# Reading a minibinder design run against an Agaricales thioesterase domain-containing protein

The target is a thioesterase domain-containing protein from Agaricales, and the binder is an 82-residue minibinder.

Target sequence: MTLNSLSGLPDVNSSSMAKRIYGNVSDEEKRLCARILAHFIGTPNTSYGADIGEKIKLTRIDVYPRAPNVPETHDPSYVTMDKSDSSLQGTVTSRSQASLDLEARTVCEITVTKEMCNIHGVLHGGCAMYMMDPCSVCALVALGVAIGTDGSGVSQTMFTQWHRPAPEGAELSIIATTVATNGYIRSSRCEIRDRKTNVLYVSCIHSIVNVASKWGKGQGHNSTNGPVRSKL

Starting binder sequence: MSSSKNTITLAPAKLPGQKELSAFIYDNDRFILEVPRSKIKIVDEQIRIVKKIPKEELPAKDDVLRLLRLLKEKGIFEKLFE

Backbone model:
């Protein structure tokens, strides 16, 4: 399903859910992102892993410009300062060099339960990958909701590193940040961290292929200057 | 340790669909939070954040809280929490 088929999305508990999602997007955008996440997770007995996935809570959505190159641009409304308190510089960055280069970051939360663990009582590596799949795409979806595009797609690669074991009872933050956001292949960086200690448990780079350009209308298939590298 | 990554930036920008600018706060190149125009006053060509930001809306990290307290000490934030 694509974002163009919004009528088919699950109806999440609207007002309660929106109030518990923080970040700088509208309540409507928060609700939509939560509904899209719930759609991809599915329900128990209809989708793989959904009995675990239903416990994942989207808790924060931020959409923002990539950090500006502040020293080269002046607008008197800005402040740049050294954290060491040695100097305060009122350098202000102009908003518009040509177009905003936007980034999105989402946070999902879940606590490690016994059913999520391997035989050693720590988060199963496969469960970690399962959770990072929808959660890392959530950042791409959030950016798409904010700018009016379809951020979803089909996984091409998930390059994952397990750094430390997450014990049963660990409260997890699953943090996703958009990386490549234009073109046929899009990507997100995803991390699973301990919510209290910020210890890094797992990291992932997830690449997806935007399927709307392949199966949907909208872009001129077979047109000159169409998809540049369809074989990727 | 890292003198080249020791900067806080407050940058105005306007996202698609917004009518007014917001101030975007960065710790080096890491985005921290957006402060909407309604919570900002411009004094002597510098941004001042003149209304509280609810603590539950902040990223719940100790380093972020320390950063915001530093901004308050420098007079950028009038108030942080209730």
């Amino acid at each position: 399903m694509t974002l163009n088929s919004l009528s088919g999305l699950p109806d999440v508990n609207s007002s309660s859910m929106a109030k518990r999602i923080y970040g700088n997007v509208s309540d409507e955008e928060k609700r939509l992102c939560a509904r899209i996440l719930a759609h991809f997770i599915g329900t128990p007995n209809t989708s793989y892993g959904a009995d675990i996935g239903e416990k994942i809570k989207l808790t924060r959505i931020d959409v923002y410009p990539r950090a500006p190159n502040v020293p080269e641009t002046h607008d008197p409304s800005y402040v740049t300062m050294d954290k060491s308190d040695s100097s305060l510089q009122g350098t202000v960055t102009s908003r518009s060099q040509a177009s905003l280069d936007l980034e999105a970051r989402t946070v999902c939360e879940i606590t490690v339960t016994k059913e999520m663990c391997n035989i050693h009582g720590v988060l199963h590596g496969g469960c970690a990958m399962y959770m990072m799949d929808p959660c890392s795409v959530c950042a791409l979806v959030a950016l798409g909701v904010a700018i009016g595009t379809d951020g979803s797609g089909v996984s091409q690669t998930m390059f994952t590193q397990w750094h430390r074991p997450a014990p049963e009872g660990a409260e997890l933050s699953i943090i996703a940040t958009t990386v490549a956001t234009n073109g046929y292949i899009r990507s997100s960086r995803c991390e699973i961290r301990d919510r209290k200690t910020n210890v890094l448990y797992v990291s992932c780079i997830h690449s997806i292929v935007n399927v709307a350009s392949k199966w949907g209308k909208g872009q001129g298939h077979n047109s000159t200057n169409g998809p540049v590298r369809s074989k990727l | 340790m890292s003198s080249s990554k020791n900067t806080i930036t407050l940058a105005p920008a306007k996202l698609p669909g917004q009518k007014e600018l917001s101030a975007f706060i960065y710790d080096n190149d890491r985005f921290i939070l957006e402060v909407p125009r309604s919570k900002i006053k411009i004094v002597d060509e510098q941004i001042r954040i003149v209304k509280k930001i609810p603590k539950e809306e902040l990223p719940a990290k100790d380093d972020v809280l320390r950063l915001l307290r530093l901004l308050k000490e420098k007079g950028i934030f009038e108030k942080l929490f209730e």

Every structure and outcome below was computed by a structure prediction model, and none has been checked by experiment.

## Round 1: position 26

The mutation was Y to V at position 26, on the binder's second strand. In the parent, here the starting design, the Y26 side chain hydrogen-bonded to the backbone of the target's P65 and lay against the target's A67.

For Y to V at position 26, binding to the target is predicted to be far lower, so the parent stayed as it was. The model no longer settled on a confident placement, leaving no new contacts to read. A likely reason is that V is smaller and has no hydroxyl, so it cannot replace that hydrogen bond.

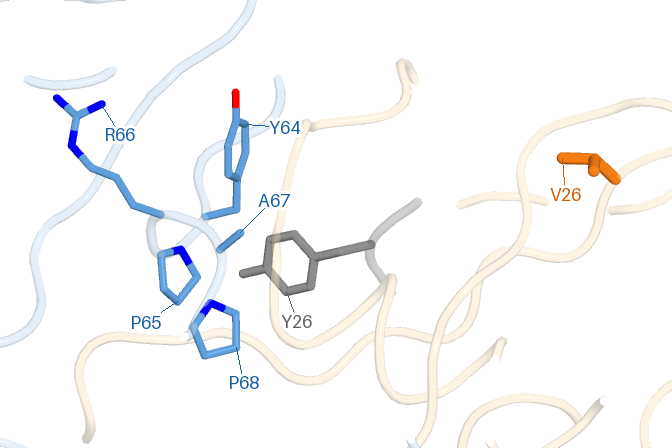
Y to V at position 26, laid onto the parent's pose, with the target's Y64, P65, R66, A67 and P68; the old side chain is gray, the new one orange and the target blue. Only one of the repeated predictions is pictured each time, with dashes for its possible hydrogen bonds; some don't hold up in repeat predictions, and the text doesn't count them.

## Round 2: positions 30, 45 and 61

Three mutations came together: R to W at position 30, E to D at position 45 and K to S at position 61. On the binder's third strand, R30 made only marginal contact with the target's R105. E45, in the first helix, had no lasting contact with the target. K61, in the second helix, hydrogen-bonded to the target's N198.

Owing to this trio, the complex is predicted to weaken drastically, and the parent was kept. Again there was no trustworthy placement. S is too short to reach as far as K, so the N198 bond was probably lost, but the round can't say which mutation did the harm.

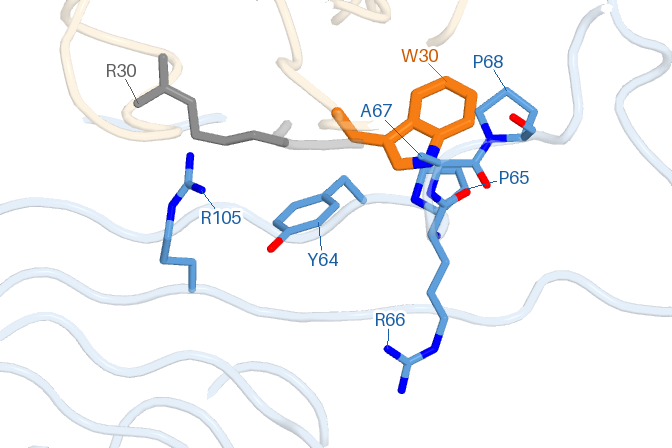
R to W at position 30, laid onto the parent's pose, with the target's Y64, P65, R66, A67, P68 and R105.

## Round 3: positions 26, 31 and 59

This round combined Y to H at position 26, F to Y at position 31 and P to V at position 59. Y26 had the P65 and A67 contacts described above. F31, on the third strand, sat against the target's D62 and Y64, while its backbone hydrogen-bonded to R105. P59, in a loop, rested on the target's R60.

With these three mutations, the binder is predicted to have held the target far less firmly, and the parent did not change. No confident placement came back. Both H26 and Y31 are more polar than what they replaced, which may suit these contacts poorly, but the three effects can't be separated.

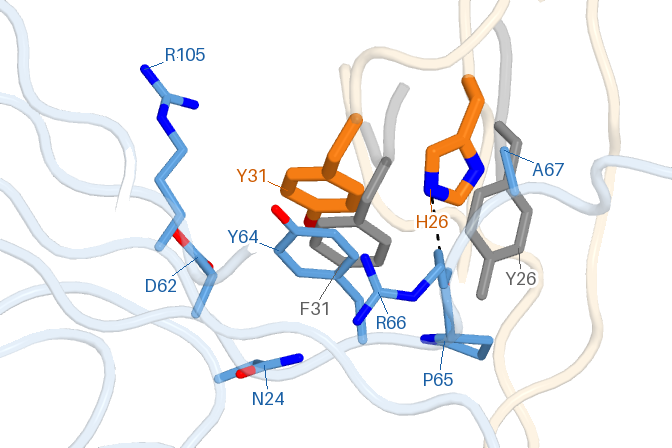
Y to H at position 26 and F to Y at position 31, with the target's N24, D62, Y64, P65, R66, A67 and R105.

## Round 4: position 31

Here F to M at position 31 was made alone. As before, F31 touched the target's D62 and Y64 and made a backbone hydrogen bond to R105.

For F to M at position 31, binding to the target is predicted to be higher, a plain gain, and this design became the parent. M31 kept all of those contacts, so they don't explain the gain. The whole pose shifted, though. The binder's T9 gained a hydrogen bond to the target's T80 and, like A11, now touched P68. In exchange, hydrogen bonds from N6 to D82 and from E57's backbone to R60 disappeared, as did P59's contact with R60. M is flexible as well as greasy, which may have helped it fit the shifted pose.

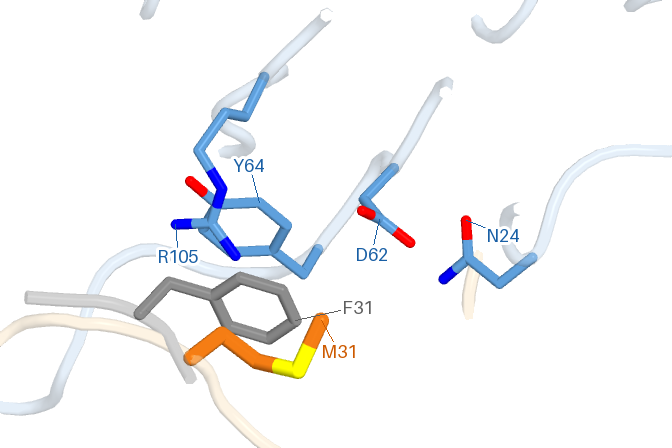
F to M at position 31, with the target's N24, D62, Y64 and R105.

## Round 5: positions 8, 31 and 66

The mutations were I to A at position 8, M to S at position 31 and R to Q at position 66. On the first strand, I8 paired backbone to backbone with the target's M81 and touched K83. M31 had the contacts just described. R66, in the second helix, lay on M81 and hydrogen-bonded to S86 and to the backbone of K83.

Owing to this set, the complex is predicted to weaken severely, so M31 and the rest of the parent remained. The model gave no reliable placement. All three new side chains are smaller, and A and S offer much less greasy surface. That probably cost contact, though no single mutation can be blamed.

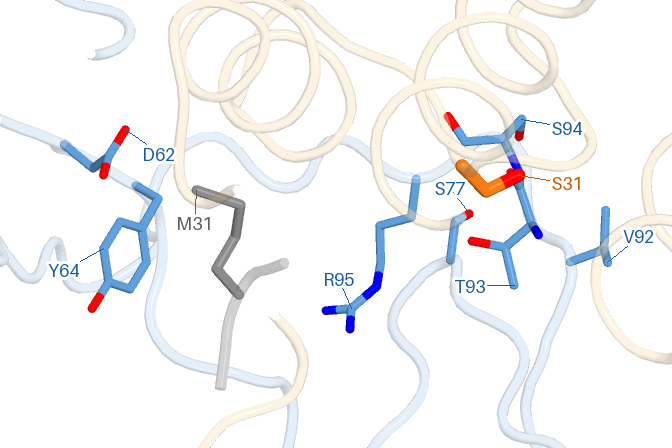
M to S at position 31, laid onto the parent's pose, with the target's D62, Y64, S77, V92, T93, S94 and R95.

## Round 6: position 26 again

Y to V at position 26 was tried once more, now on the shifted pose. There Y26 still bonded to the backbone of the target's P65, and it touched P65, R66, A67 and P68.

With V at position 26, the binder is predicted to have held the target far less firmly, and the parent kept its Y. Once more, no confident placement emerged. The inference from round 1 still fits: V is greasy enough, but it lacks the ring and the hydroxyl.

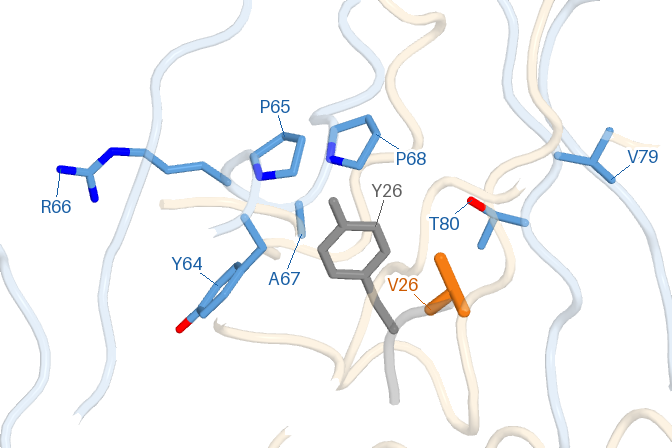
Y to V at position 26, laid onto the parent's pose, with the target's Y64, P65, R66, A67, P68, V79 and T80.

## Round 7: positions 9, 34 and 67

This round joined T to I at position 9, E to M at position 34 and L to E at position 67. T9, on the first strand, touched the target's P68, Y78 and T80 and hydrogen-bonded to T80. E34, on the third strand, touched N24 and hydrogen-bonded to it. L67, in the second helix, lay against M81.

For this combination, binding to the target is predicted to be much lower, and the parent stood. I9 touched P68, V70 and Y78 but lost T80 altogether. M34 still touched N24 without the hydrogen bond, and E67 still met M81. Two lost hydrogen bonds and a charge placed against greasy M81 are plausible causes, with their shares unknown.

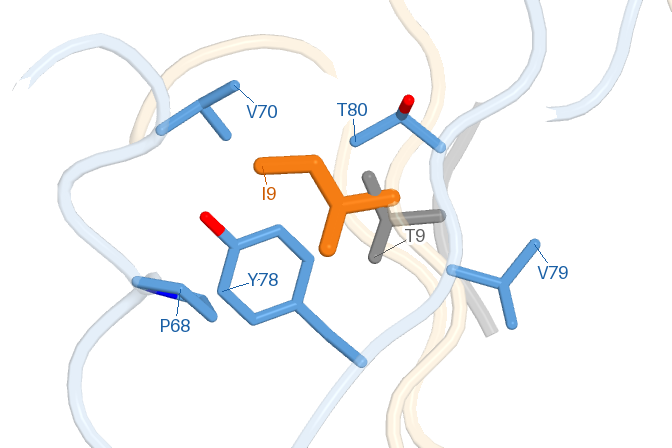
T to I at position 9, with the target's P68, V70, Y78, V79 and T80.

## Round 8: position 63

The single mutation was D to N at position 63, in the second helix, where D63 touched the target's K83.

Even with N at position 63, the complex is predicted to stay about as strong as before, and the parent kept D. N63 still touched K83. N is nearly the same size as D but uncharged, so the negative charge here probably matters little.

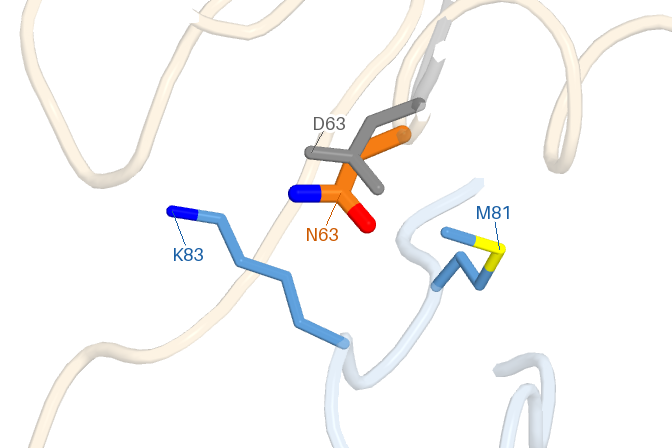
D to N at position 63, with the target's M81 and K83.

## Round 9: positions 11, 41 and 80

Three mutations were made: A to L at position 11, K to P at position 41 and L to F at position 80. On the first strand, A11 touched the target's P68 and Y78. K41, in a loop, had no lasting target contact. L80, in the third helix, lay against S77, Y78, V79 and V92.

With this trio, the binder is predicted to have held the target more firmly, a plain gain, and all three mutations entered the parent. L11 now touched P65, P76 and Y78, while F80 kept the same four neighbors as L80. P41 still touched nothing on the target. The larger greasy side chain at position 11 may have helped, but this round doesn't isolate it.

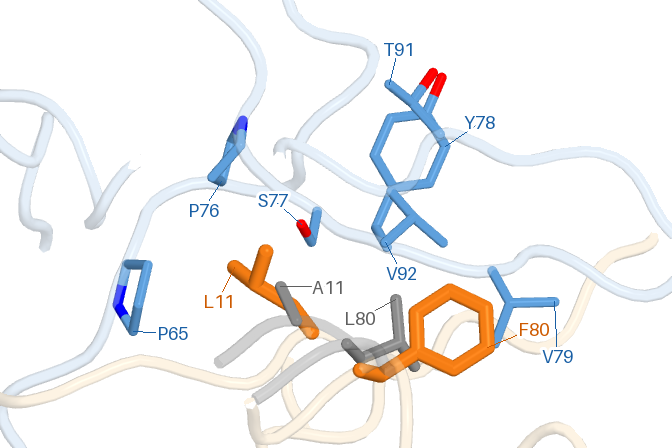
L to F at position 80 and A to L at position 11, with the target's P65, P76, S77, Y78, V79, T91 and V92.

## Round 10: positions 5, 30 and 63

The set was K to R at position 5, R to K at position 30 and D to P at position 63. K5, in a loop, only grazed the target's N69. R30 touched L6 and hydrogen-bonded to its backbone, despite sitting near the like-charged R105. D63 touched K83.

For this set, binding to the target is predicted to be lower, and the parent was retained. R5 formed a salt bridge with the target's D82, and P63 still touched K83. K30, however, lost L6 and was left grazing R105. That lost hydrogen bond may have outweighed the new salt bridge, although P is also a poor fit inside a helix.

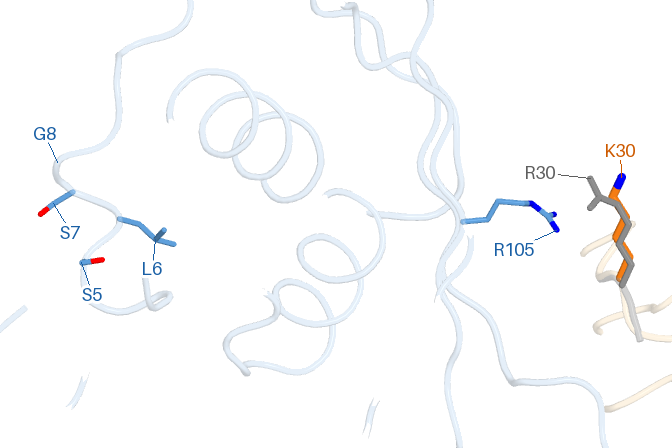
R to K at position 30, with the target's S5, L6, S7, G8 and R105.

## Round 11: positions 13, 33 and 63

A to G at position 13, L to M at position 33 and D to N at position 63 came together. On the first strand, A13 touched the target's L100. L33, on the third strand, brushed L9, P10 and V12. D63 touched K83.

Owing to these mutations, the complex is predicted to weaken, and the parent went unchanged. G13 and M33 had no lasting target contact, while N63 still touched K83. M31's backbone also lost its hydrogen bond to R105. Since D to N at position 63 was harmless alone, suspicion falls on the other two, perhaps through lost greasy contact.

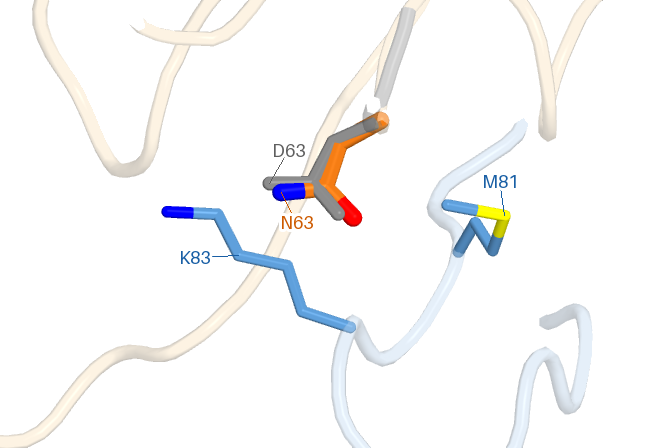
D to N at position 63, with the old binder laid onto the new pose, and the target's M81 and K83.

## Round 12: positions 24, 67 and 70

This round made F to A at position 24, L to R at position 67 and L to R at position 70. F24, on the second strand, lay against the target's Y64 and P65. In the second helix, L67 touched M81, and L70 touched M81 and S86.

With all three in place, the binder is predicted to have held the target far less firmly, so the parent survived. No dependable placement was found. Two positive charges replacing greasy side chains near M81 probably hurt, as could the shrinkage at position 24.

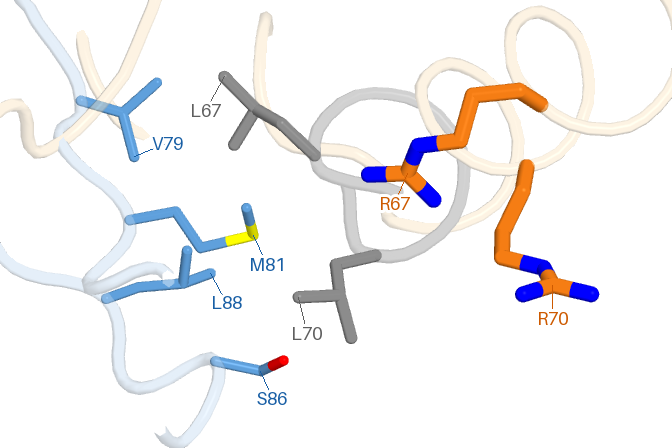
L to R at positions 67 and 70, laid onto the parent's pose, with the target's V79, M81, S86 and L88.

## Round 13: position 24

F to S at position 24 was tested by itself, against the same F24 contacts with the target's Y64 and P65.

For F to S at position 24, binding to the target is predicted to be far lower, and F stayed in the parent. S24 only skimmed Y64 and P65. L15 picked up P65, but L11 lost P76. The likely reason is that S is too small and polar to replace an aromatic ring here.

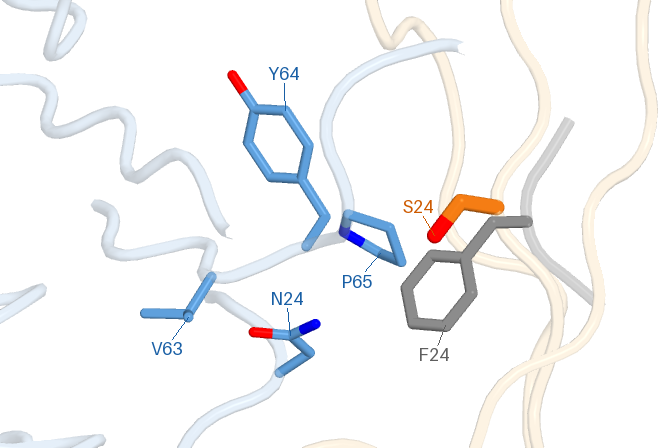
F to S at position 24, with the target's N24, V63, Y64 and P65.

## Round 14: position 80

The mutation was F to L at position 80, undoing one part of round 9. F80 touched the target's S77, Y78, V79 and V92.

Even with L at position 80, the complex is predicted to hold about as well as before, and the parent kept F. L80 lost S77 but kept the other three, while L15 gained Y64. Both side chains are greasy, which seems to be enough here. F80 alone therefore probably doesn't account for round 9's gain.

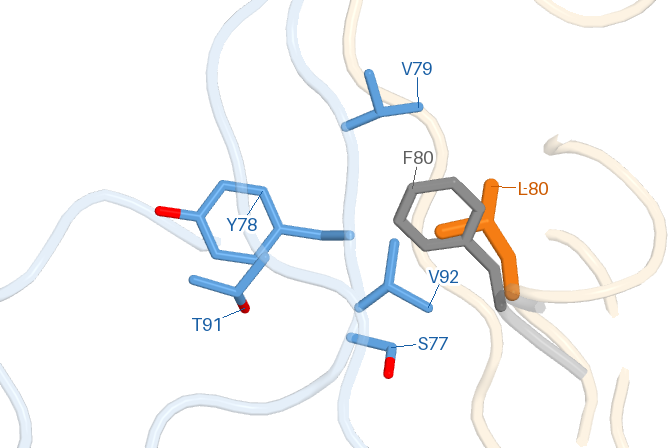
F to L at position 80, with the target's S77, Y78, V79, T91 and V92.

## Round 15: positions 59, 66 and 80

The mutations were P to I at position 59, R to F at position 66 and F to Y at position 80. P59 touched the target's S5. R66 lay on M81, with hydrogen bonds to S86 and the backbone of K83. F80 had its usual four neighbors.

With this trio, the binder is predicted to have held the target much less firmly, and the parent remained. The pose shifted. I59 moved to M1 and T2, F66 had no lasting contact, and Y80 kept only V79 and V92. T9 also lost its hydrogen bond to T80. F cannot make R66's hydrogen bonds, a likely part of the damage.

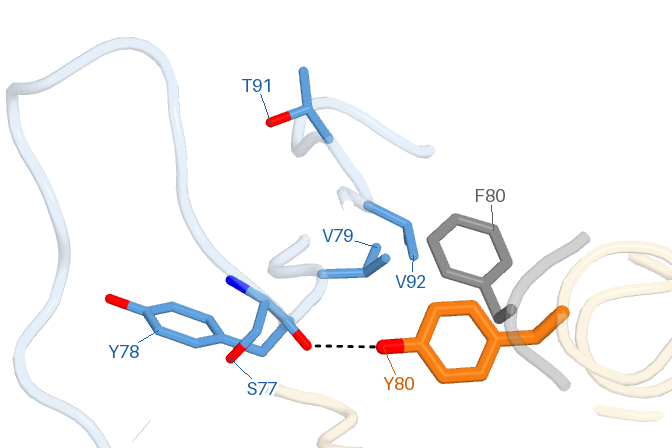
F to Y at position 80, with the target's S77, Y78, V79, T91 and V92.

## Round 16: positions 18, 57 and 59

Three loop mutations were combined: Q to M at position 18, E to D at position 57 and P to S at position 59. Q18 grazed the target's N24, E57 grazed N4, S5 and P10, and P59 touched S5.

For these mutations, binding to the target is predicted to be lower, and the parent held its place. None of the new residues kept a lasting target contact. A13 also lost L100, though L15 gained P65. The shorter D and smaller S may simply reach less of the target.

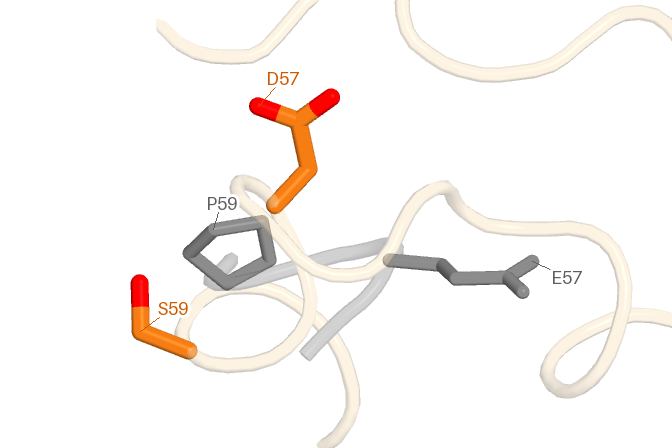
E to D at position 57 and P to S at position 59, with the old binder laid onto the new pose and no target residue close enough to be drawn.

## Round 17: positions 16, 27 and 31

The set was P to M at position 16, D to K at position 27 and M to G at position 31. P16, in a loop, touched the target's L102. D27, on the second strand, formed a salt bridge with K83. M31 touched L9 and Y64, and its backbone bonded to R105.

Owing to this set, the complex is predicted to weaken drastically, and the parent was not replaced. No confident placement resulted. K27 would put a positive charge where D27 had paired with K83, a probable source of repulsion, while G31 has no side chain to offer.

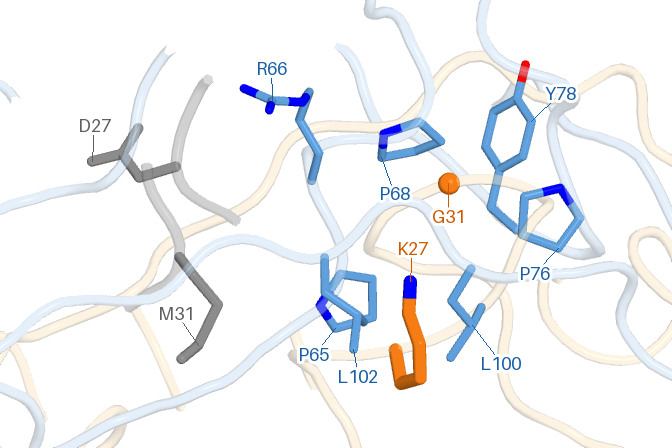
M to G at position 31 and D to K at position 27, laid onto the parent's pose, with the target's P65, R66, P68, P76, Y78, L100 and L102.

## The design that came out on top

The best design overall was the parent from round 9, carrying M31, L11, P41 and F80. It is predicted to bind far better than the start, with a confidently modelled interface.

Final binder sequence: MSSSKNTITLLPAKLPGQKELSAFIYDNDRMILEVPRSKIPIVDEQIRIVKKIPKEELPAKDDVLRLLRLLKEKGIFEKFFE

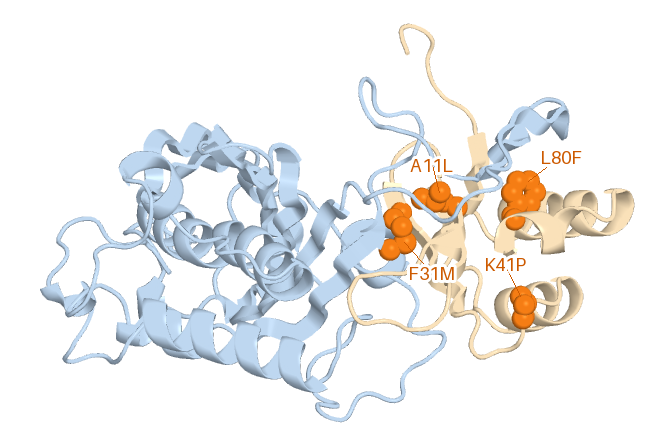
The whole final complex, with the target pale blue, the binder pale orange and the side chains that differ from the start as orange spheres.

## What this target wants from a binder

The predictions favor Y at position 26 most clearly: V failed there twice on its own. Keep a side chain that can both cover the target's P65–P68 stretch and hydrogen-bond to P65's backbone. Position 24 wants a large greasy ring against Y64 and P65, since S alone was costly.

At position 31, M beat F in a direct test. Y, S and G appeared only in failing groups, so the case against them is weaker. Position 80 accepts F or L about equally. L11 arrived with a successful group, so it is promising but unproven.

Along the first strand, keep the backbone pairing of I8 with M81 and L10 with V79, and T9's hydrogen bond to T80. In the second helix, the predictions favor greasy L67 and L70 near M81, and R66 for its hydrogen bonds to S86 and K83's backbone. D27 suits positively charged K83, whereas D63 can become N at little cost.

Avoid small or polar replacements at position 24, and don't give up Y26. Be wary of charges at positions 67 and 70, and of a positive charge at position 27. Those last warnings rest on grouped mutations, so test each one singly before relying on it.